A binder for this site on a Planctomycetota response regulator receiver protein must cover exposed hydrophobic side chains while accommodating the charges and backbone groups around them. All structures and binding effects here are model predictions, not experimental findings.

Target: MASDSDSAMNDSDVISQASGSDDSSPSTGMVVFLSGDLIFASRVRAAATGAGLEFKLAGNLPEQSEHPVRFIVVDLSTRSKVVDGLMADVNQRFPDAQVIAYAPHVQVQRIRDARQHGIPTVLTRGQFNEGLTAMFEQ

Starting 75-residue minibinder: SIEEIVERMYKFFLKKFKDTADEKEFKWIKKYFKRLKRKLKKSPKARRKELKRLREDLKYAEPDQREVFLKVLNN

Folding the sequences together gives this model.
Amino acid sequence: MASDSDSAMNDSDVISQASGSDDSSPSTGMVVFLSGDLIFASRVRAAATGAGLEFKLAGNLPEQSEHPVRFIVVDLSTRSKVVDGLMADVNQRFPDAQVIAYAPHVQVQRIRDARQHGIPTVLTRGQFNEGLTAMFEQ
Amino acid sequence: SIEEIVERMYKFFLKKFKDTADEKEFKWIKKYFKRLKRKLKKSPKARRKELKRLREDLKYAEPDQREVFLKVLNN
């Protein structure tokens, strides 16, 4: 009843900090996460931060980036159609990026399709979860 | 209530991303929770299906996120 303020849902609460000033410079690498899953987005962001990398959540591969893109992670269960043409776009836009995709192990066709489209690392969701904490260490 | 559940989850995500997210990420997070609220209000069947899916996804959440969200979902 009482004082659940609306301020948490206001657009004015949007944080406009364009960069983390403590270790964010133009040369800081970046993890781009192509997913519609907020649960894993928090985990991937934490892993990127732990490795000293910036983090970007997106639905499609960005055209350009303020930071060198070191990793591109694709959640095949929510972004399976992204894989069509992805490796060509990565090779053109972010040629140094490592591409990692994952899907639940029961989604065999999505895993196979991603490999057939040339994605070099395709994991089950369990494998991704198990390796995530250290995944972006350089 | 559904509004209370969604609002508590949304506030948690706002705090989590407060210092590192850009405006596009905040817009996407806001849209995500608006869509979730719509799904949960659609029907009792749709609500049960969506809550089941959220509980399965929380197996992969950070411990603090999982603890907060499970408390909200179980109330």

Each trial changes the best binder so far, called the reference.

Trial 1 puts threonine in place of loop residue Asp22, which grazes target Lys56, and tyrosine in place of Trp28, which lies in helix 2 against target Gly36, Leu38 and Leu57. Following these changes, the binder is predicted to bind more strongly and becomes the reference. In a shifted pose, Thr22 has no steady contact, while Tyr28 hydrogen-bonds to the target's Ser35 backbone and meets Leu57, Ala58 and Gly59. Either change could be responsible.

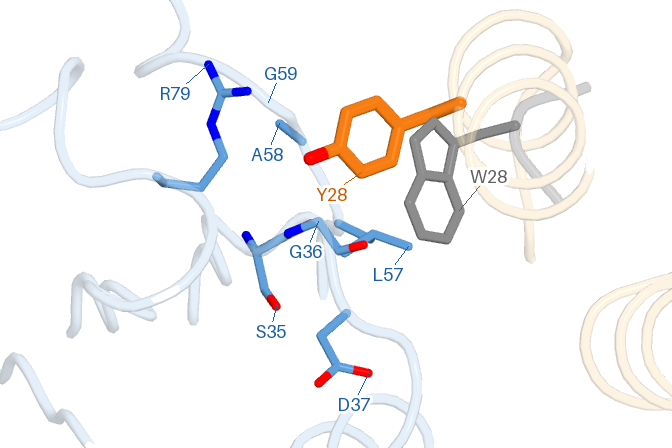
Tyrosine (orange) in place of Trp28 (gray), with target residues including Ser35, Leu57 and Ala58 in blue. Each close-up shows one of several predicted models, with close polar atoms joined by dashes; a bond that most other predictions lack is treated as absent in the text.

Trial 2 puts tyrosine in place of Phe13, which touches target Leu38 from helix 1, and tryptophan in place of Tyr28, the partner of target Ser35. Relative to the reference, this weakens the predicted association. The pose shifts, and Tyr13 hydrogen-bonds to the target's Leu38 backbone, but Trp28 reaches only Leu38 and Leu57, perhaps a poor exchange.

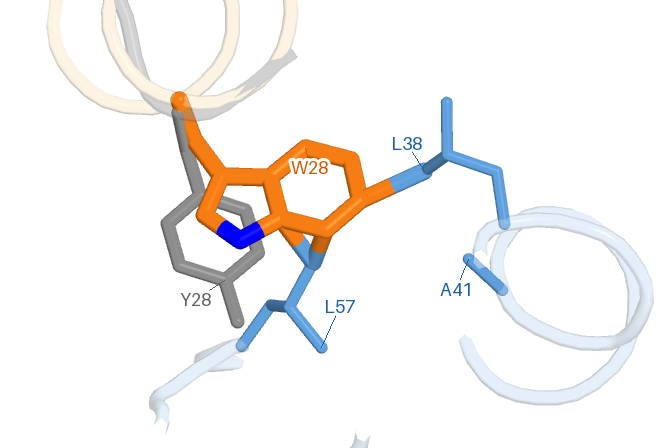
Tryptophan in place of Tyr28 near target Leu38, Ala41 and Leu57, the old binder overlaid on the new pose.

Trial 3 pairs tyrosine in place of Phe13, beside target Leu38, with glutamate in place of loop residue Thr20, which brushes target Arg45. Versus the reference, the modelled variant is probably the weaker binder. Tyr13 repeats its backbone bond and Glu20 forms a salt bridge with target Arg45, but these may not repay the cost of shedding water.

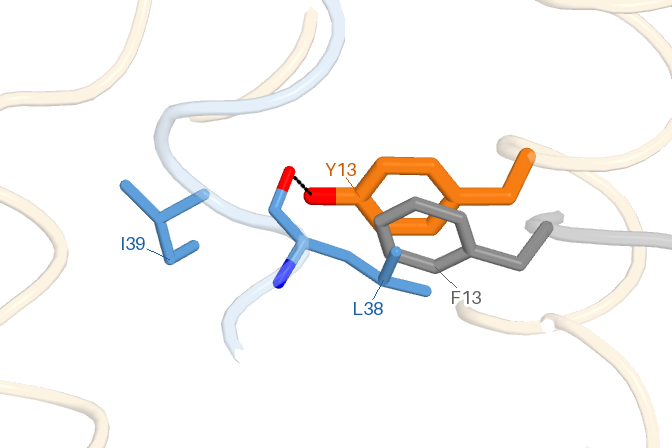
Tyrosine in place of Phe13, beside target Leu38 and Ile39.

Trial 4 puts isoleucine in place of Tyr28, which contacts target Ser35, Leu57, Ala58 and Gly59. The computed interface is likely better than the reference's, and the change is kept. Ile28 gives up the hydrogen bond and rests on target Leu57 and Ala58, suggesting that a compact aliphatic group suits this nonpolar patch.

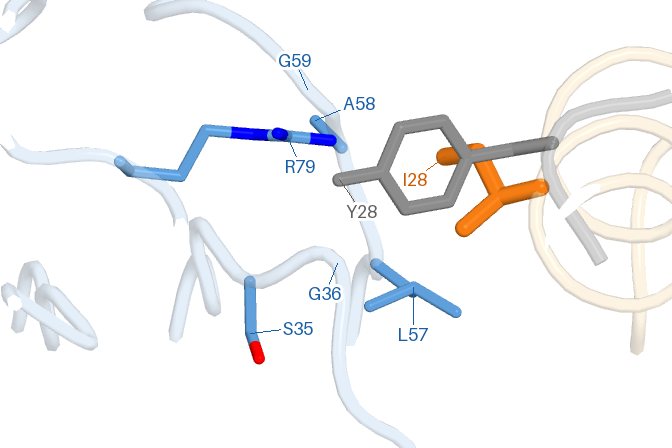
Isoleucine in place of Tyr28, near target Ser35, Leu57 and Ala58.

Trial 5 puts tyrosine in place of Ile28, on target Leu57 and Ala58, and aspartate in place of Gln65, which skims target Leu38, Ile39 and Ser42 from helix 4. The binder is then predicted to bind far more weakly. Tyr28 bonds to the target backbone at Ser35 and Gly36, and Asp65 to target Ser42, but the pose shifts and binder Tyr32, Asp57 and Glu62 each lose a contact. Those losses may outweigh the gains.

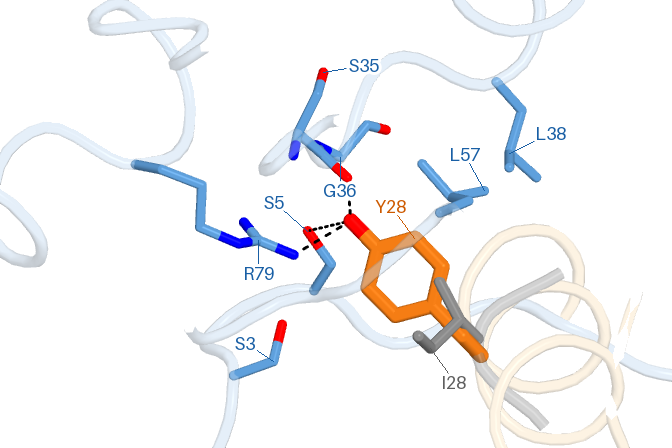
Tyrosine in place of Ile28 near target Ser35, Gly36 and Leu57, the old binder overlaid on the new pose.

Trial 6 puts glutamine in place of Ile29, which meets target Leu38 from helix 2, and phenylalanine in place of Gln65, loosely against target Leu38, Ile39 and Ser42. The pair greatly weakens the predicted association. No reliable pose emerges; an amide against leucine or crowding by the ring could be at fault.

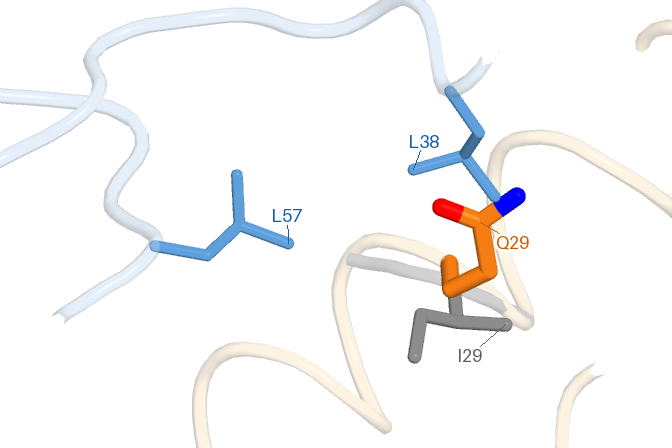
Glutamine in place of Ile29, overlaid on the reference pose near target Leu38 and Leu57.

Trial 7 puts arginine in place of Lys16, which grazes target Ser42 and Arg45 from helix 1, and glutamine in place of Glu25, which bonds to the target's Leu57 backbone from helix 2. This variant is expected to be much the weaker binder. Its placement is uncertain, so a need for the Glu25 carboxylate is only a possibility.

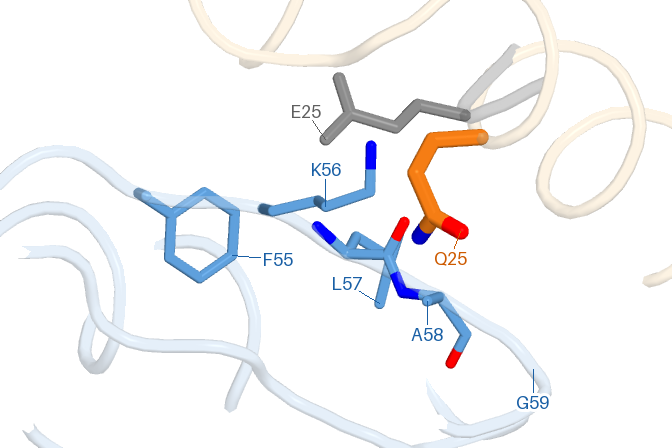
Glutamine in place of Glu25, overlaid on the reference pose near target Lys56 and Leu57.

Trial 8 puts tryptophan in place of loop residue Tyr60 and aspartate in place of the lightly engaged Gln65. Tyr60 lies against target Phe40, Arg125 and Asn129, its backbone bonded to Arg43. The computed interface is likely better, and both changes carry forward. In a shifted pose, Trp60 keeps the backbone bond and covers target Arg43 and Asn129. Binder Asp65 and Lys16 replace Glu62 in bonding to target Ser42, and Glu25 gains a salt bridge to target Lys56. The benefit may come from the broader ring, this polar network or both.

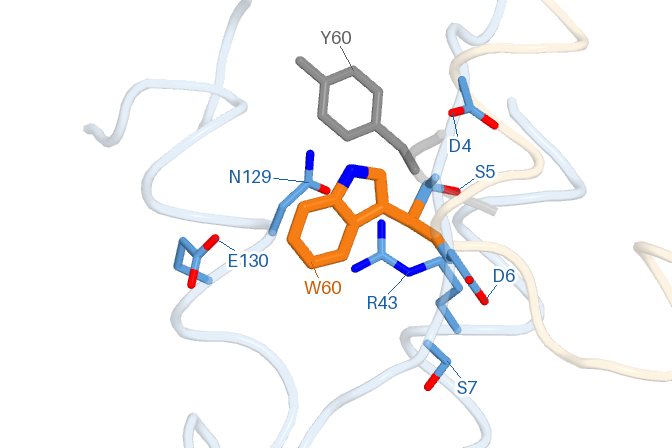
Tryptophan in place of Tyr60, near target Arg43, Asn129 and Glu130.

Trial 9 puts lysine in place of Phe33, which touches target Leu38 from helix 2, and serine in place of Glu50, a helix 3 residue without steady target contact. Predicted binding becomes far weaker. The pose moves and neither new residue engages the target, so lost hydrophobic cover on its Leu38 is a plausible cause.

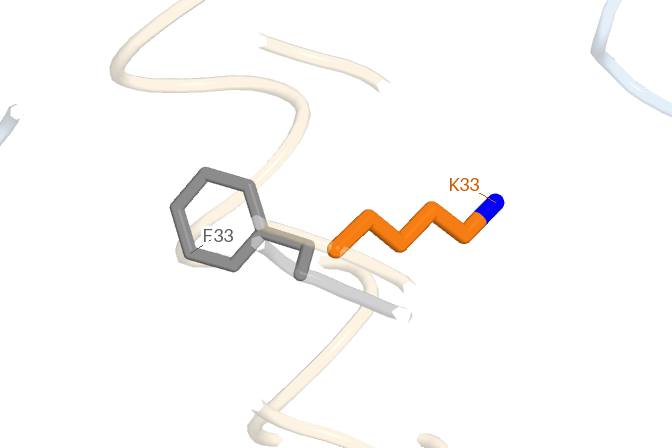
Lysine in place of Phe33, the old binder overlaid on the new pose, with no target residue close enough to draw.

Trial 10 puts tryptophan in place of Lys39, which makes no lasting target contact from helix 2, and leucine in place of Asp65, the partner of target Ser42. This sharply weakens the modelled association. There is no dependable pose to inspect, though leucine's side chain cannot supply aspartate's hydrogen bond.

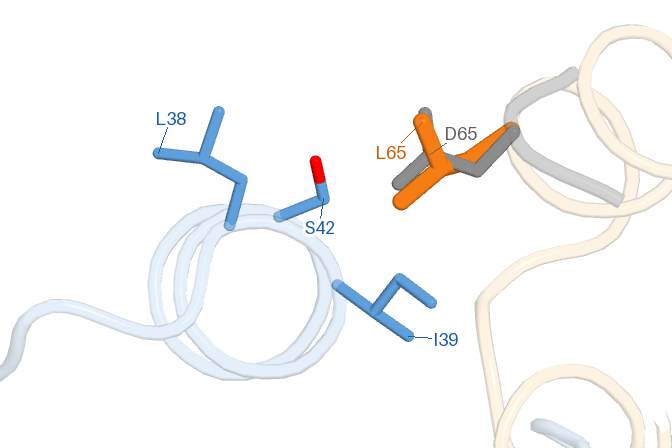
Leucine in place of Asp65, overlaid on the reference pose near target Leu38, Ile39 and Ser42.

Trial 11 puts glutamate in place of Arg53, in helix 3 without a steady target partner, and tyrosine in place of Trp60, on target Arg43 and Asn129. The modelled variant is probably the weaker binder. Tyr60 keeps the same partners and Glu53 gains none, so the contacts do not explain the decline.

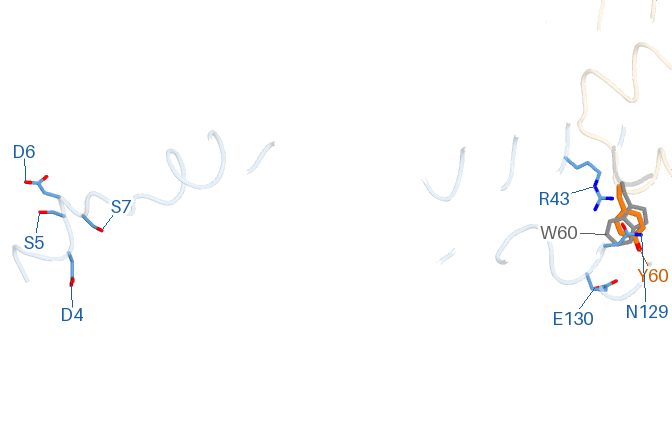
Tyrosine in place of Trp60, near target Arg43 and Asn129.

Trial 12 puts glutamine in place of Lys16, now bonded to target Ser42, and tyrosine in place of Lys59, a loop residue with no stable target contact. The computed interface is likely far worse than the reference's. The pose is unresolved; a disturbed bond to target Ser42 or an altered loop might contribute.

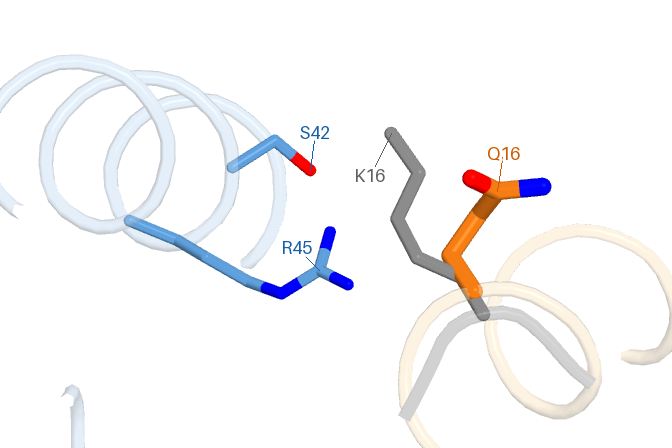
Glutamine in place of Lys16, overlaid on the reference pose near target Ser42 and Arg45.

Trial 13 puts tryptophan in place of Glu25, which pairs with target Lys56 and bonds to the Leu57 backbone. Following this change, the binder is predicted to bind far more weakly. Trp25 bonds to the target's Ser35 backbone and touches Leu38, Leu57 and Ala58, while the pose shifts and binder Ile28 leaves its patch. The large ring seems to sacrifice the salt bridge and displace useful packing.

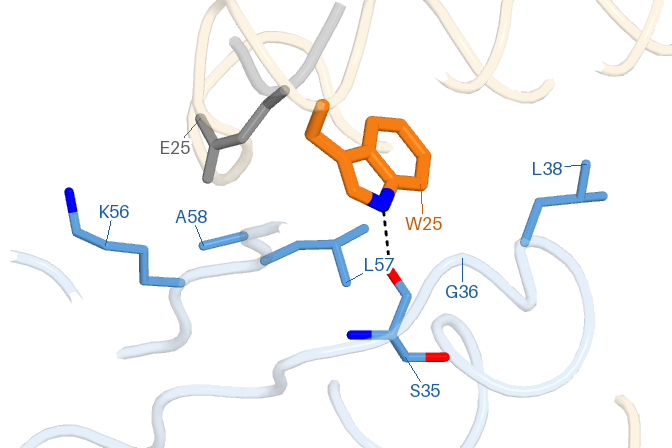
Tryptophan in place of Glu25, near target Ser35, Lys56 and Leu57.

Trial 14 puts glutamate in place of Trp60, whose ring covers target Arg43 and Asn129. Relative to the reference, this greatly weakens the predicted association. Glu60 retains the backbone bond and hydrogen-bonds to target Asn129, but the packing disappears, and in the shifted pose binder Glu25 and Ile28 each lose a contact with target Leu57. Broad surface apparently matters more here than a charge opposite to arginine's.

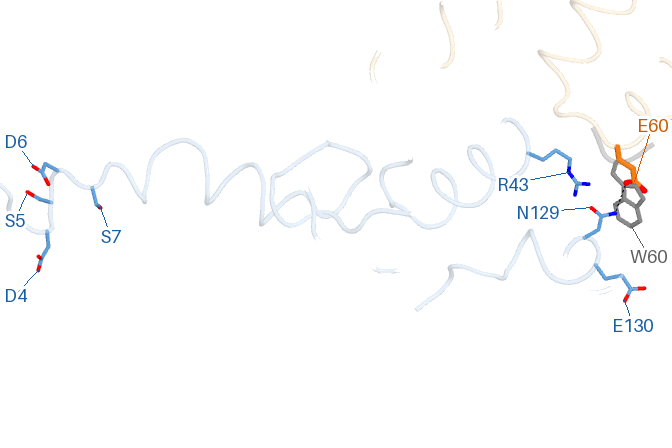
Glutamate in place of Trp60, near target Arg43, Asn129 and Glu130.

Trial 15 puts histidine in place of loop residue Ala61, which brushes target Ile39 and Arg43, and asparagine in place of Arg66, in helix 4 without steady target contact. The variant is expected to be a much weaker binder. It cannot be placed reliably, leaving crowding by histidine as a conjecture.

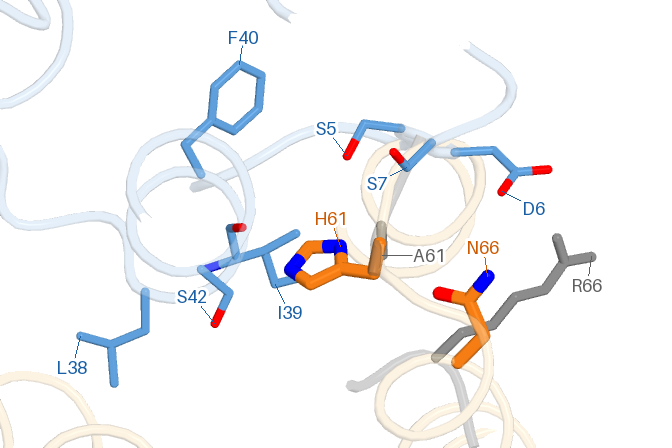
Histidine in place of Ala61 and asparagine in place of Arg66, overlaid on the reference pose near target Ile39, Phe40 and Ser42.

Trial 16 puts tyrosine in place of the unengaged Arg53 and phenylalanine in place of Trp60, on target Arg43 and Asn129. The modelled interface is likely far worse. The binder adopts a different pose, with Phe60 against target Leu57 and Ala58 and its backbone bonded to Arg79. The smaller ring may anchor the loop poorly, although Tyr53 could share the blame.

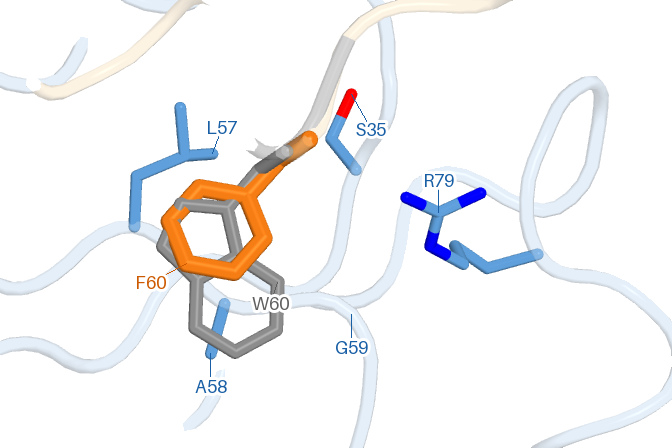
Phenylalanine in place of Trp60 near target Leu57, Ala58 and Arg79, the old binder overlaid on the new pose.

Trial 17 changes helix 3, with isoleucine in place of the unengaged Glu50 and asparagine in place of Asp57, which forms a salt bridge with target Arg125 but sits near the like charge of target Asp37. Predicted binding is far weaker. No trustworthy pose results; losing the bridge may cost more than relieving the repulsion saves, but Ile50's role is unknown.

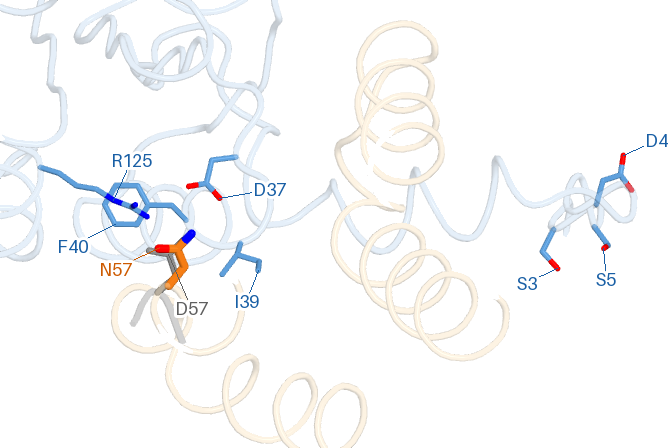
Asparagine in place of Asp57, near target Asp37 and Arg125.

The best design comes from trial 8 and is predicted to bind far better than the starting binder. It carries threonine in place of Asp22, isoleucine in place of Trp28, tryptophan in place of Tyr60 and aspartate in place of Gln65.

Final binder: SIEEIVERMYKFFLKKFKDTATEKEFKIIKKYFKRLKRKLKKSPKARRKELKRLREDLKWAEPDDREVFLKVLNN

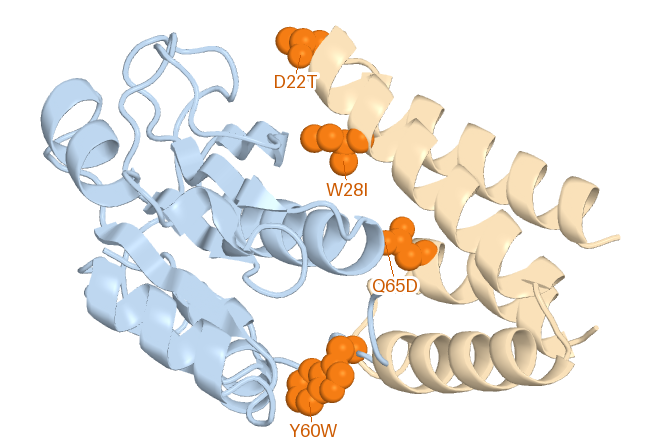
The final complex, with the target pale blue, the binder pale orange and side chains that differ from the start as orange spheres.

The predictions favor a hydrophobic centre, with binder Phe13, Ile29, Tyr32 and Phe33 around target Leu38, binder Phe69 on target Ile39, and binder Phe17 on target Ala41, Arg45 and Phe55. Single changes give the clearest preferences in the binder: compact isoleucine over tyrosine at 28, facing target Leu57 and Ala58; glutamate over tryptophan at 25, facing target Lys56 and the Leu57 backbone; and tryptophan over glutamate at 60, facing target Arg43 and Asn129.

Paired changes suggest, less firmly, keeping binder Lys16 and Asp65 for target Ser42, binder Asp57 for target Arg125, and a small residue at binder position 61. The predictions discourage polar replacements around target Leu38, smaller rings at binder position 60, and new hydrogen bonds gained at the expense of existing packing.